The target was an XRE family transcriptional regulator from Bacillaceae.

Target sequence: MRELNLDDLLELADEEDKLLNKKLKISKIIYETMKERNLSMKKVADQIEGIGSANISRIVHGENYKINALLKVLELLDLELEVVSKKVEK

Starting binder sequence: SEEKMKESLEELKEEVEKEIKIFSKKAKDPENKEEAEEILELLKDLVEVIEEILKALDEEDEEEIDYRMGYMKKLLKILKRRKKRFAQ

Backbone model:
């Protein structure tokens, strides 16, 4: 299985779009919360051990970041992450 | 210029609002409902971010403009791909 056909490429692109859209929604909430509290990326990073401004930047721009970094930022900002089960068809 | 950018953003907002009406009608068709609603959500997010850029331009908040423009560009990329798939 070394070839990808057009349908495979379209499916990969669809998954990337869904992932990015979800990250953008998360990023928007975090950015707005930081702005409300007058917190720069540096100020947030300074309050979380082991996290630098580059990690904060990746989070607020919907880039790749580790889940632990996200959870630490959410905790600092008093935000909760809620995971709900999708309804399984039939 | 800032005024030319504002004019372009207002024109884009009007086009997006027209598309919201189109996809609202398409979402009434059960065969297209799920995909049309996903596109509709993206269009509504796009109107919101355009309004935020216009506000940031009035406030001369360069950092806010840069962030929201980047956000808008990512939404447009997703929207373009979704609309292409919907048309197929």
């Amino acid at each position: 299985m070394r070839e990808l056909n057009l349908d495979d490429l379209l499916e990969l692109a669809d998954e990337e779009d869904k992932l990015l859209n979800k990250k953008l929604k998360i990023s928007k909430i975090i950015y707005e919360t930081m702005k409300e509290r007058n917190l720069s990326m540096k100020k947030v990073a300074d309050q979380i051990e082991g996290i630098g401004s580059a990690n904060i930047s990746r989070i607020v721009h919907g880039e790749n970041y580790k889940i632990n970094a996200l959870l630490k930022v959410l905790e600092l900002l008093d935000l909760e992450l809620e995971v709900v089960s999708k309804k399984v068809e039939k | 210029s800032e005024e030319k950018m504002k004019e372009s953003l207002e024109e884009l907002k009007e086009e997006v609002e027209k598309e919201i009406k189109i996809f609202s009608k398409k979402a009434k068709d059960p065969e297209n409902k799920e995909e049309a609603e996903e596109i509709l959500e993206l269009l509504k997010d796009l109107v919101e971010v355009i309004e935020e850029i216009l506000k940031a331009l009035d406030e001369e908040d360069e950092e806010e403009i840069d962030y929201r423009m980047g956000y808008m560009k990512k939404l447009l990329k997703i929207l373009k791909r979704r609309k292409k798939r919907f048309a197929q």

Nothing was measured: all structures and effects on binding described here came from computational prediction.

## Variant 1

E64R and L75Q were introduced into helix 3 of the starting binder, which had no reliable placement on the target. The binder became a tighter one in the prediction, and this variant became the incumbent. R64 lay against target K35, and Q75 hydrogen-bonded to target N21. An amide can pair with asparagine as leucine cannot, although neither mutation was tested alone.

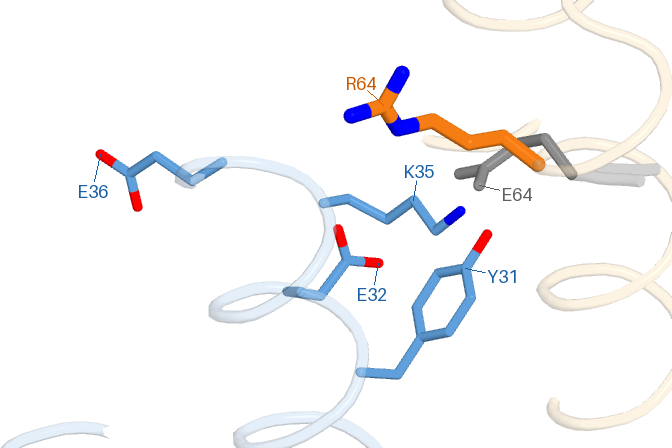
E64R near target Y31, E32, K35 and E36, with the old side chain gray, the new one orange and target residues blue. Here and below, any dashes link polar atoms that lie close in one sampled model; a bond that most other predictions lack is treated as absent in the text.

## Variant 2

D45E (helix 2) was combined with Y67N (helix 3). D45 had grazed target K25, while Y67 had rested against target K28, Y31 and H61 and hydrogen-bonded to the V60 backbone. Predicted binding was far lower, and the variant could not be placed reliably. Asparagine probably could not replace the ring's broad surface and long reach, though D45E may also have contributed.

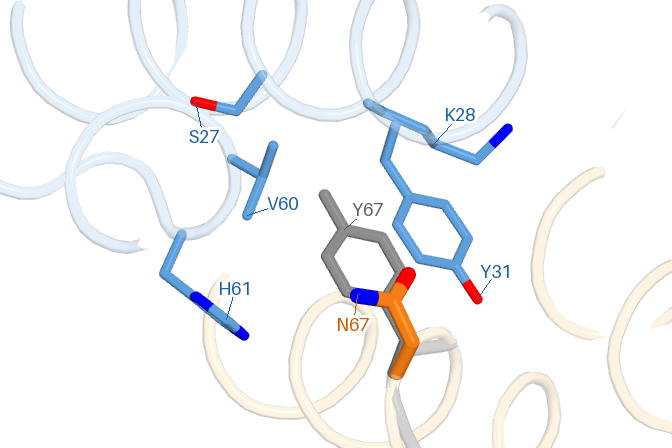
Y67N, overlaid on the incumbent's pose, with target S27, K28, Y31, V60 and H61.

## Variant 3

The mutations were E14V (helix 1), L42Y (helix 2), and R68Y and R82S (helix 3). E14 had made no persistent contact, L42 had brushed target N21, and R68 had formed a salt bridge with target E32. R82 had paired with target D14 but lay against the like-charged K18.

The modelled interaction was stronger than the incumbent's, and all four mutations were retained. Y42 rested on target N21, and Y68 contacted target K28 and Y31 while hydrogen-bonding to E32. V14 and S82 made no lasting contact. Target K28 exchanged binder E52 for D45 and E48 as partners. Added aromatic surface and relief of repulsion at target K18 were plausible contributors.

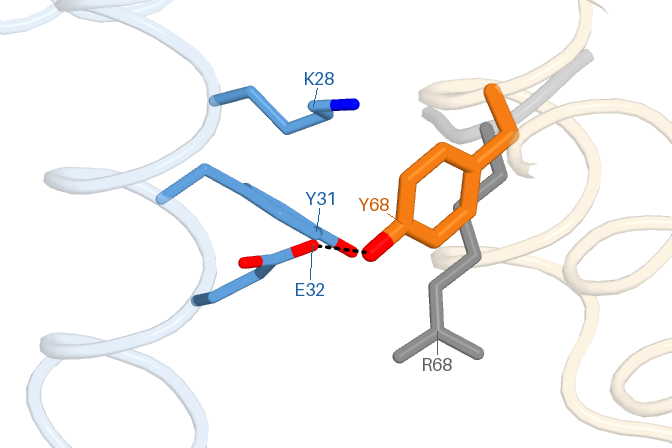
R68Y with target K28, Y31 and E32.

## Variant 4

E41Y (helix 2) and E63R (helix 3) replaced glutamates that had formed salt bridges with target K25 and K35, respectively. E63 had also hydrogen-bonded to target Y31. Following these mutations, predicted binding was sharply reduced, and no dependable complex emerged. Both lysines lost an acidic partner, and arginine would be expected to repel target K35.

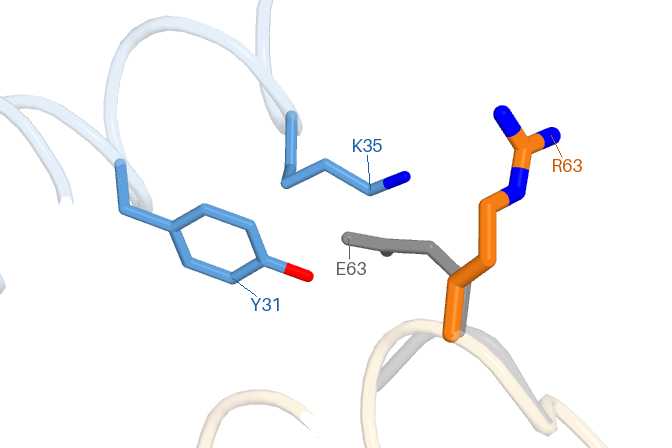
E63R with target Y31 and K35.

## Variant 5

D45E was paired with I78A (helix 3). D45 had formed a salt bridge with target K28, and I78 had nestled against target D17, L20 and N21. Relative to the incumbent, the binder was greatly impaired in predicted binding. It shifted, leaving E45 against target K25 and A78 touching only D17, and the salt bridge from binder R81 to target D17 disappeared. Alanine was probably too small to cover target L20, but the longer acid at 45 could have shared responsibility.

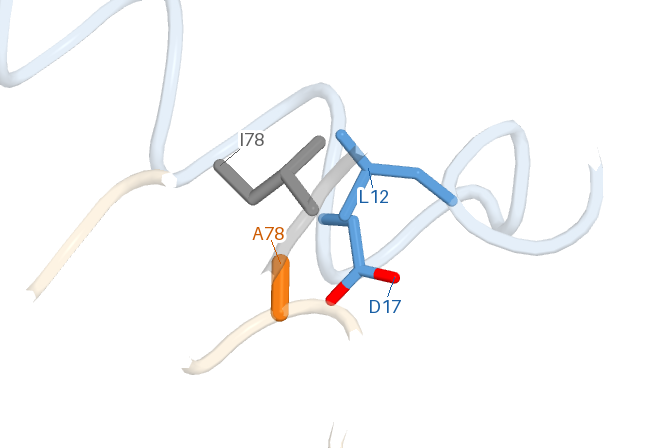
I78A with target L12 and D17, the old binder overlaid on the new pose.

## Variant 6

E34M (helix 2) accompanied Y67M, Y68F and I78W. E34 had no regular target partner. Y67 had hydrogen-bonded to the target backbone at S27 and V60, Y68 to target E32, and I78 had covered target L20 and its neighbours. With these mutations, the binder was predicted to become much weaker and had no credible placement. Loss of both tyrosine hydroxyls or crowding by tryptophan could have been responsible.

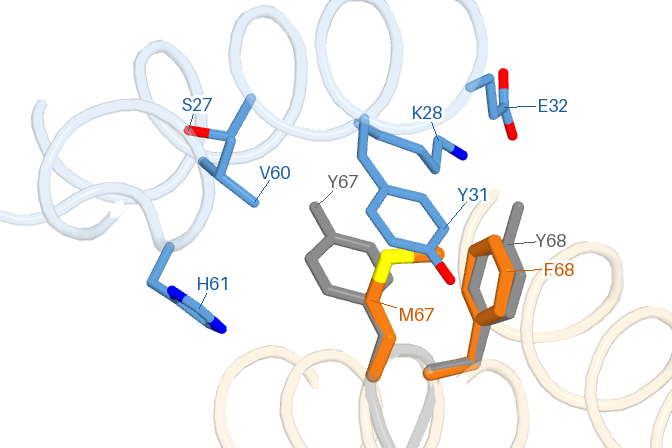
Y67M and Y68F, overlaid on the incumbent's pose, with target S27, K28, Y31, E32, V60 and H61.

## Variant 7

E41D was combined with K74W, I78F and K84A in helix 3. E41 had paired with target K25, and K74 had lain along target L24, hydrogen-bonding to the H61 backbone. I78 had contacted target D17, L20 and N21, whereas K84 had no stable partner.

Computed binding held roughly steady, and the incumbent was kept. D41 preserved the salt bridge, W74 covered target L20 and L24, and F78 added L24 to the isoleucine's contacts. This leucine patch evidently accommodated aromatic rings, whose extra contact may have offset the lost hydrogen bond.

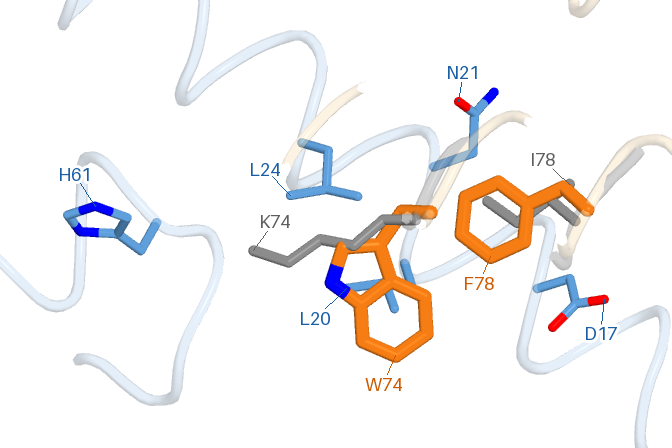
I78F and K74W with target D17, L20, N21, L24 and H61.

## Variant 8

E38V and D45W removed two acids from helix 2. E38 had sat near the like-charged target D14, and D45 had paired with target K28. The predicted interaction was far weaker than the incumbent's. V38 made no sustained contact, while W45 lay across target N21, L24 and K25. The binder shifted, losing the links from its E48 to target K28 and its Q75 to target N21. The bulky indole probably displaced it, outweighing any relief of repulsion.

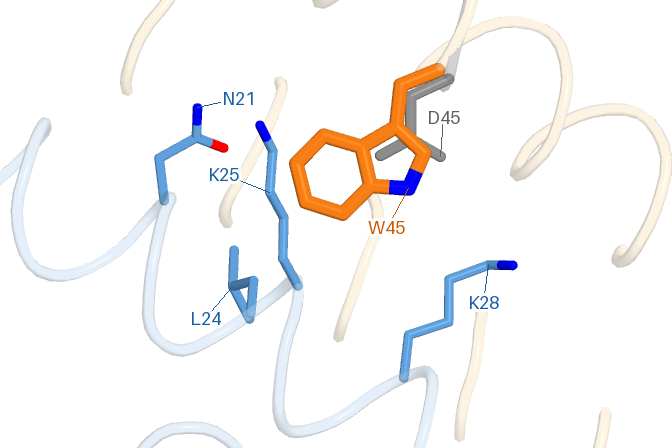
D45W with target N21, L24, K25 and K28, the old binder overlaid on the new pose.

## Variant 9

The mutations were E34Y, E48K (helix 2) and Y67F. E34 had been free of stable contacts, E48 had paired with target K28, and the Y67 hydroxyl had reached the target backbone. Following these changes, modelled binding was reduced. Y34 merely skimmed target K90, and K48 had no partner. F67 still lay against target K28, Y31 and V60, but without the hydrogen bonds. The missing hydroxyl and the charge reversal near target K28 were both likely costs.

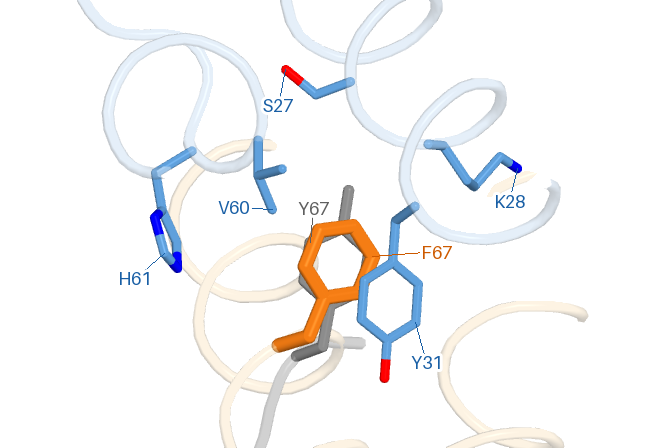
Y67F with target S27, K28, Y31, V60 and H61.

## Variant 10

E34M was combined with Y68E and I78Q. E34 had no consistent contact, Y68 had engaged target K28, Y31 and E32, and I78 had sat against target D17, L20 and N21. Compared with the incumbent, the binder was severely impaired in predicted binding, and its position was uncertain. Glutamate at 68 would face the like-charged target E32, and glutamine would probably suit target L20 poorly.

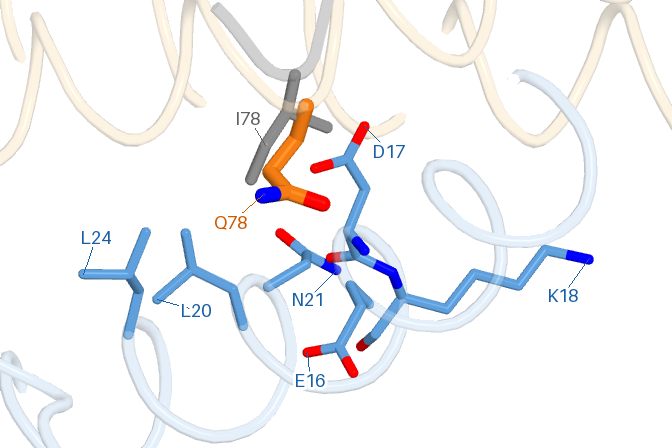
I78Q, overlaid on the incumbent's pose, with target E16, D17, K18, L20, N21 and L24.

## Variant 11

E41D, E48D and R85K (helix 3) conserved charge at residues that had formed salt bridges with target K25, K28 and D14, respectively. Once they were introduced, the binder became much weaker in the prediction. It moved, and although D41 kept its salt bridge, D48 and K85 only grazed their former partners. Because E41D had been tolerated in variant 7, the shorter reach at 48 or the loss of the guanidinium at 85 was the likelier cause.

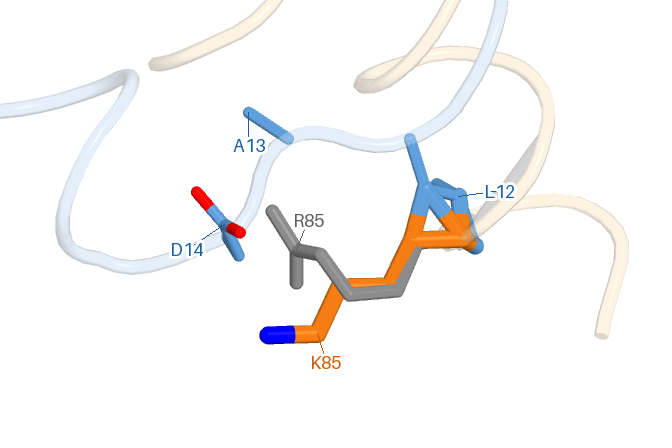
R85K with target L12, A13 and D14, the old binder overlaid on the new pose.

## Variant 12

E63Q, R64I and Y68G altered helix 3. E63 and R64 had both contacted target Y31 and K35, and Y68 had spanned target K28, Y31 and E32. Predicted binding was lower. Q63 hydrogen-bonded to target K35 and, through its backbone, to Y31. I64 touched only target K35, and G68 had no lasting contact. Removing the ring and neutralising a salt bridge probably both mattered, and glycine also tends to destabilise helices.

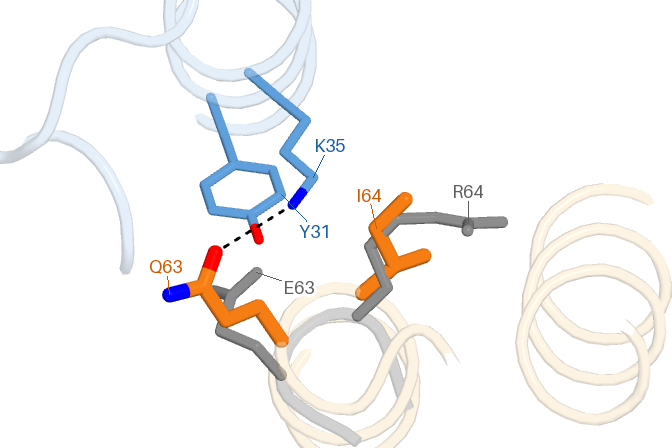
E63Q and R64I with target Y31 and K35.

## Variant 13

E41F and V49L (helix 2) were combined with R85N and Q88M (terminal loop). E41 and R85 had formed salt bridges with target K25 and D14, while V49 and Q88 had lightly touched target K28 and L10. The computed interaction fell far below the incumbent's, and no trustworthy arrangement was found. Loss of the charge pairs seemed the most likely explanation.

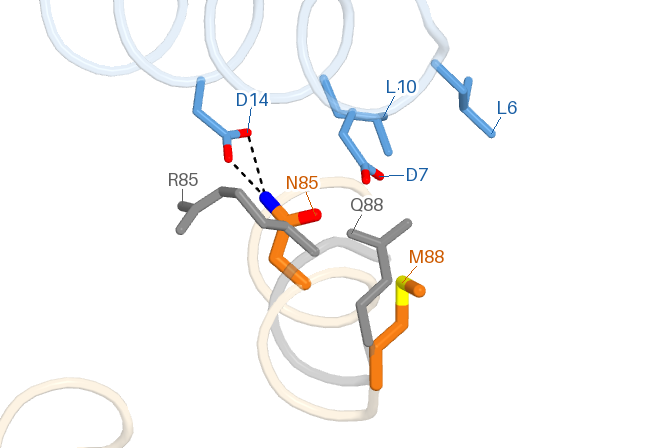
R85N and Q88M with target L6, D7, L10 and D14.

## Variant 14

Y67I and I78R replaced the tyrosine bonded to the target backbone and the isoleucine covering target L20. Following these mutations, predicted binding was greatly reduced. In a shifted complex, I67 contacted target Y31, V60 and H61 without hydrogen bonds. R78 paired with target E16 and D17, leaving L20, while binder R81 lost target D17. The new salt bridges apparently could not compensate for the lost nonpolar contact and backbone bonds.

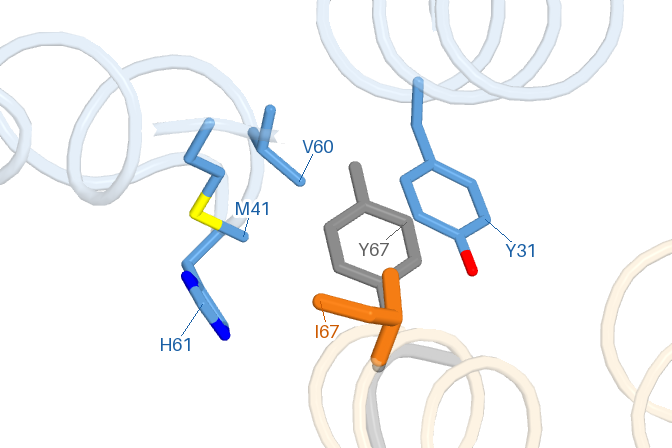
Y67I with target Y31, M41, V60 and H61, the old binder overlaid on the new pose.

## Variant 15

V14E, R64E, Y68R and Q75L restored starting residues. V14 had no regular contact, R64 had touched target Y31 and K35, Y68 had engaged target K28, Y31 and E32, and Q75 had hydrogen-bonded to target N21.

Relative to the incumbent, the binder was impaired in modelled binding. E14 stayed unengaged, and E64 bonded to target Y31 and K35. R68 paired with target E32 but approached the like-charged K28, and L75 only brushed target N21. Neutral tyrosine may have better suited a position between opposite charges.

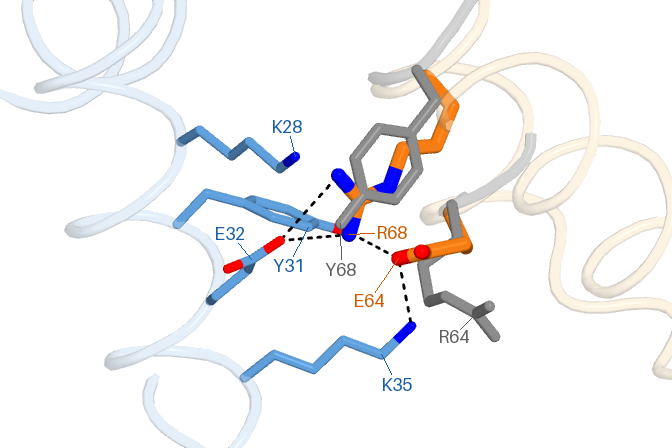
Y68R and R64E with target K28, Y31, E32 and K35.

## Variant 16

E38Q and E52D (helix 2) were combined with K84V. E38 had lain near the like-charged target D14, while E52 and K84 had no persistent contacts. With these mutations, the binder was predicted to become much tighter, and it became the incumbent.

Q38 rested against target K18, V84 remained unengaged, and D52 took over target K28 from binder D45 and E48. D45 now paired with target K25, binder E41 hydrogen-bonded to target N21, and binder R64 paired with target E32. Removing repulsion while keeping a polar side chain, together with the rearranged salt bridges, probably helped, though no mutation was isolated.

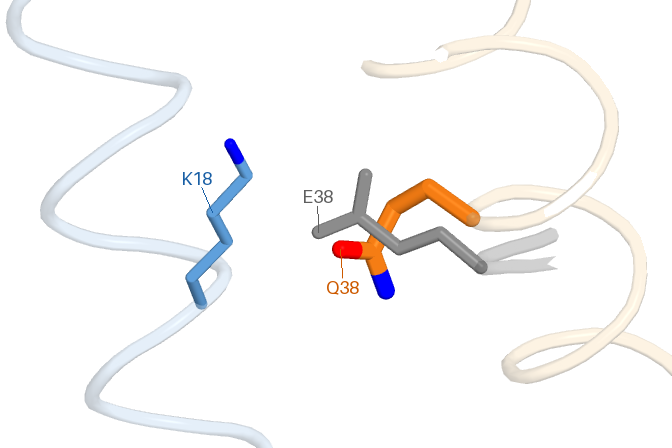
E38Q with target K18.

## Variant 17

E35R and E41G (helix 2) were combined with E60G (loop). Only E41 had consistently engaged the target, at N21 and K25. Predicted binding was lower. None of the new residues made stable contacts, although binder Q38 gained a hydrogen bond to target D14. Loss of the E41 interactions was the simplest explanation.

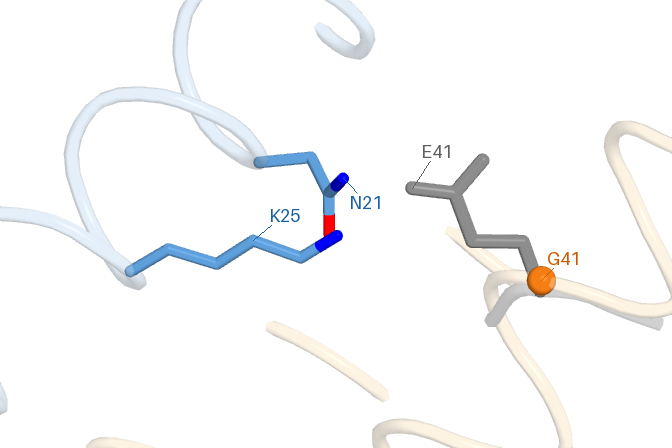
E41G with target N21 and K25.

## Overall best design

Variant 16 was the best design, with a confidently modelled interface and far stronger predicted binding than the start. It carried E14V, E38Q, L42Y, E52D, E64R, R68Y, L75Q, R82S and K84V.

Final binder sequence: SEEKMKESLEELKVEVEKEIKIFSKKAKDPENKEEAEQILEYLKDLVEVIEDILKALDEEDEERIDYYMGYMKKQLKILKRSKVRFAQ

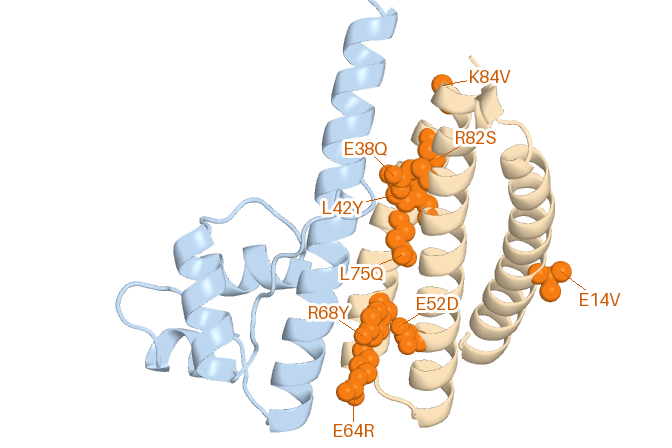
The final complex, with the target pale blue, the binder pale orange and side chains differing from the start shown as orange spheres.

## What the predictions favored

Because mutations were always grouped, preferences at single positions remained inferences. On binder helix 3, the predictions favored tyrosine at 67, hydrogen-bonding to the target backbone at S27 and V60, and at 68, between target K28 and E32. Binder Y71 and K74, both against target L24, supplied further backbone bonds. Position 78 suited isoleucine or phenylalanine over target L20. Binder R81 and R85 complemented target D17 and D14, while binder E63 and R64 paired with target K35 and E32.

On helix 2, the predictions favored acids at 41, 45 and 52 facing target K25 and K28, tyrosine at 42 against target N21, and neutral, polar glutamine at 38 beside target K18.

Changes to avoid, on the same computed evidence, were replacing either tyrosine at 67 or 68, placing small or polar residues or possibly tryptophan at 78, enlarging D45, substituting R85, and removing or reversing the acids facing the target's lysines.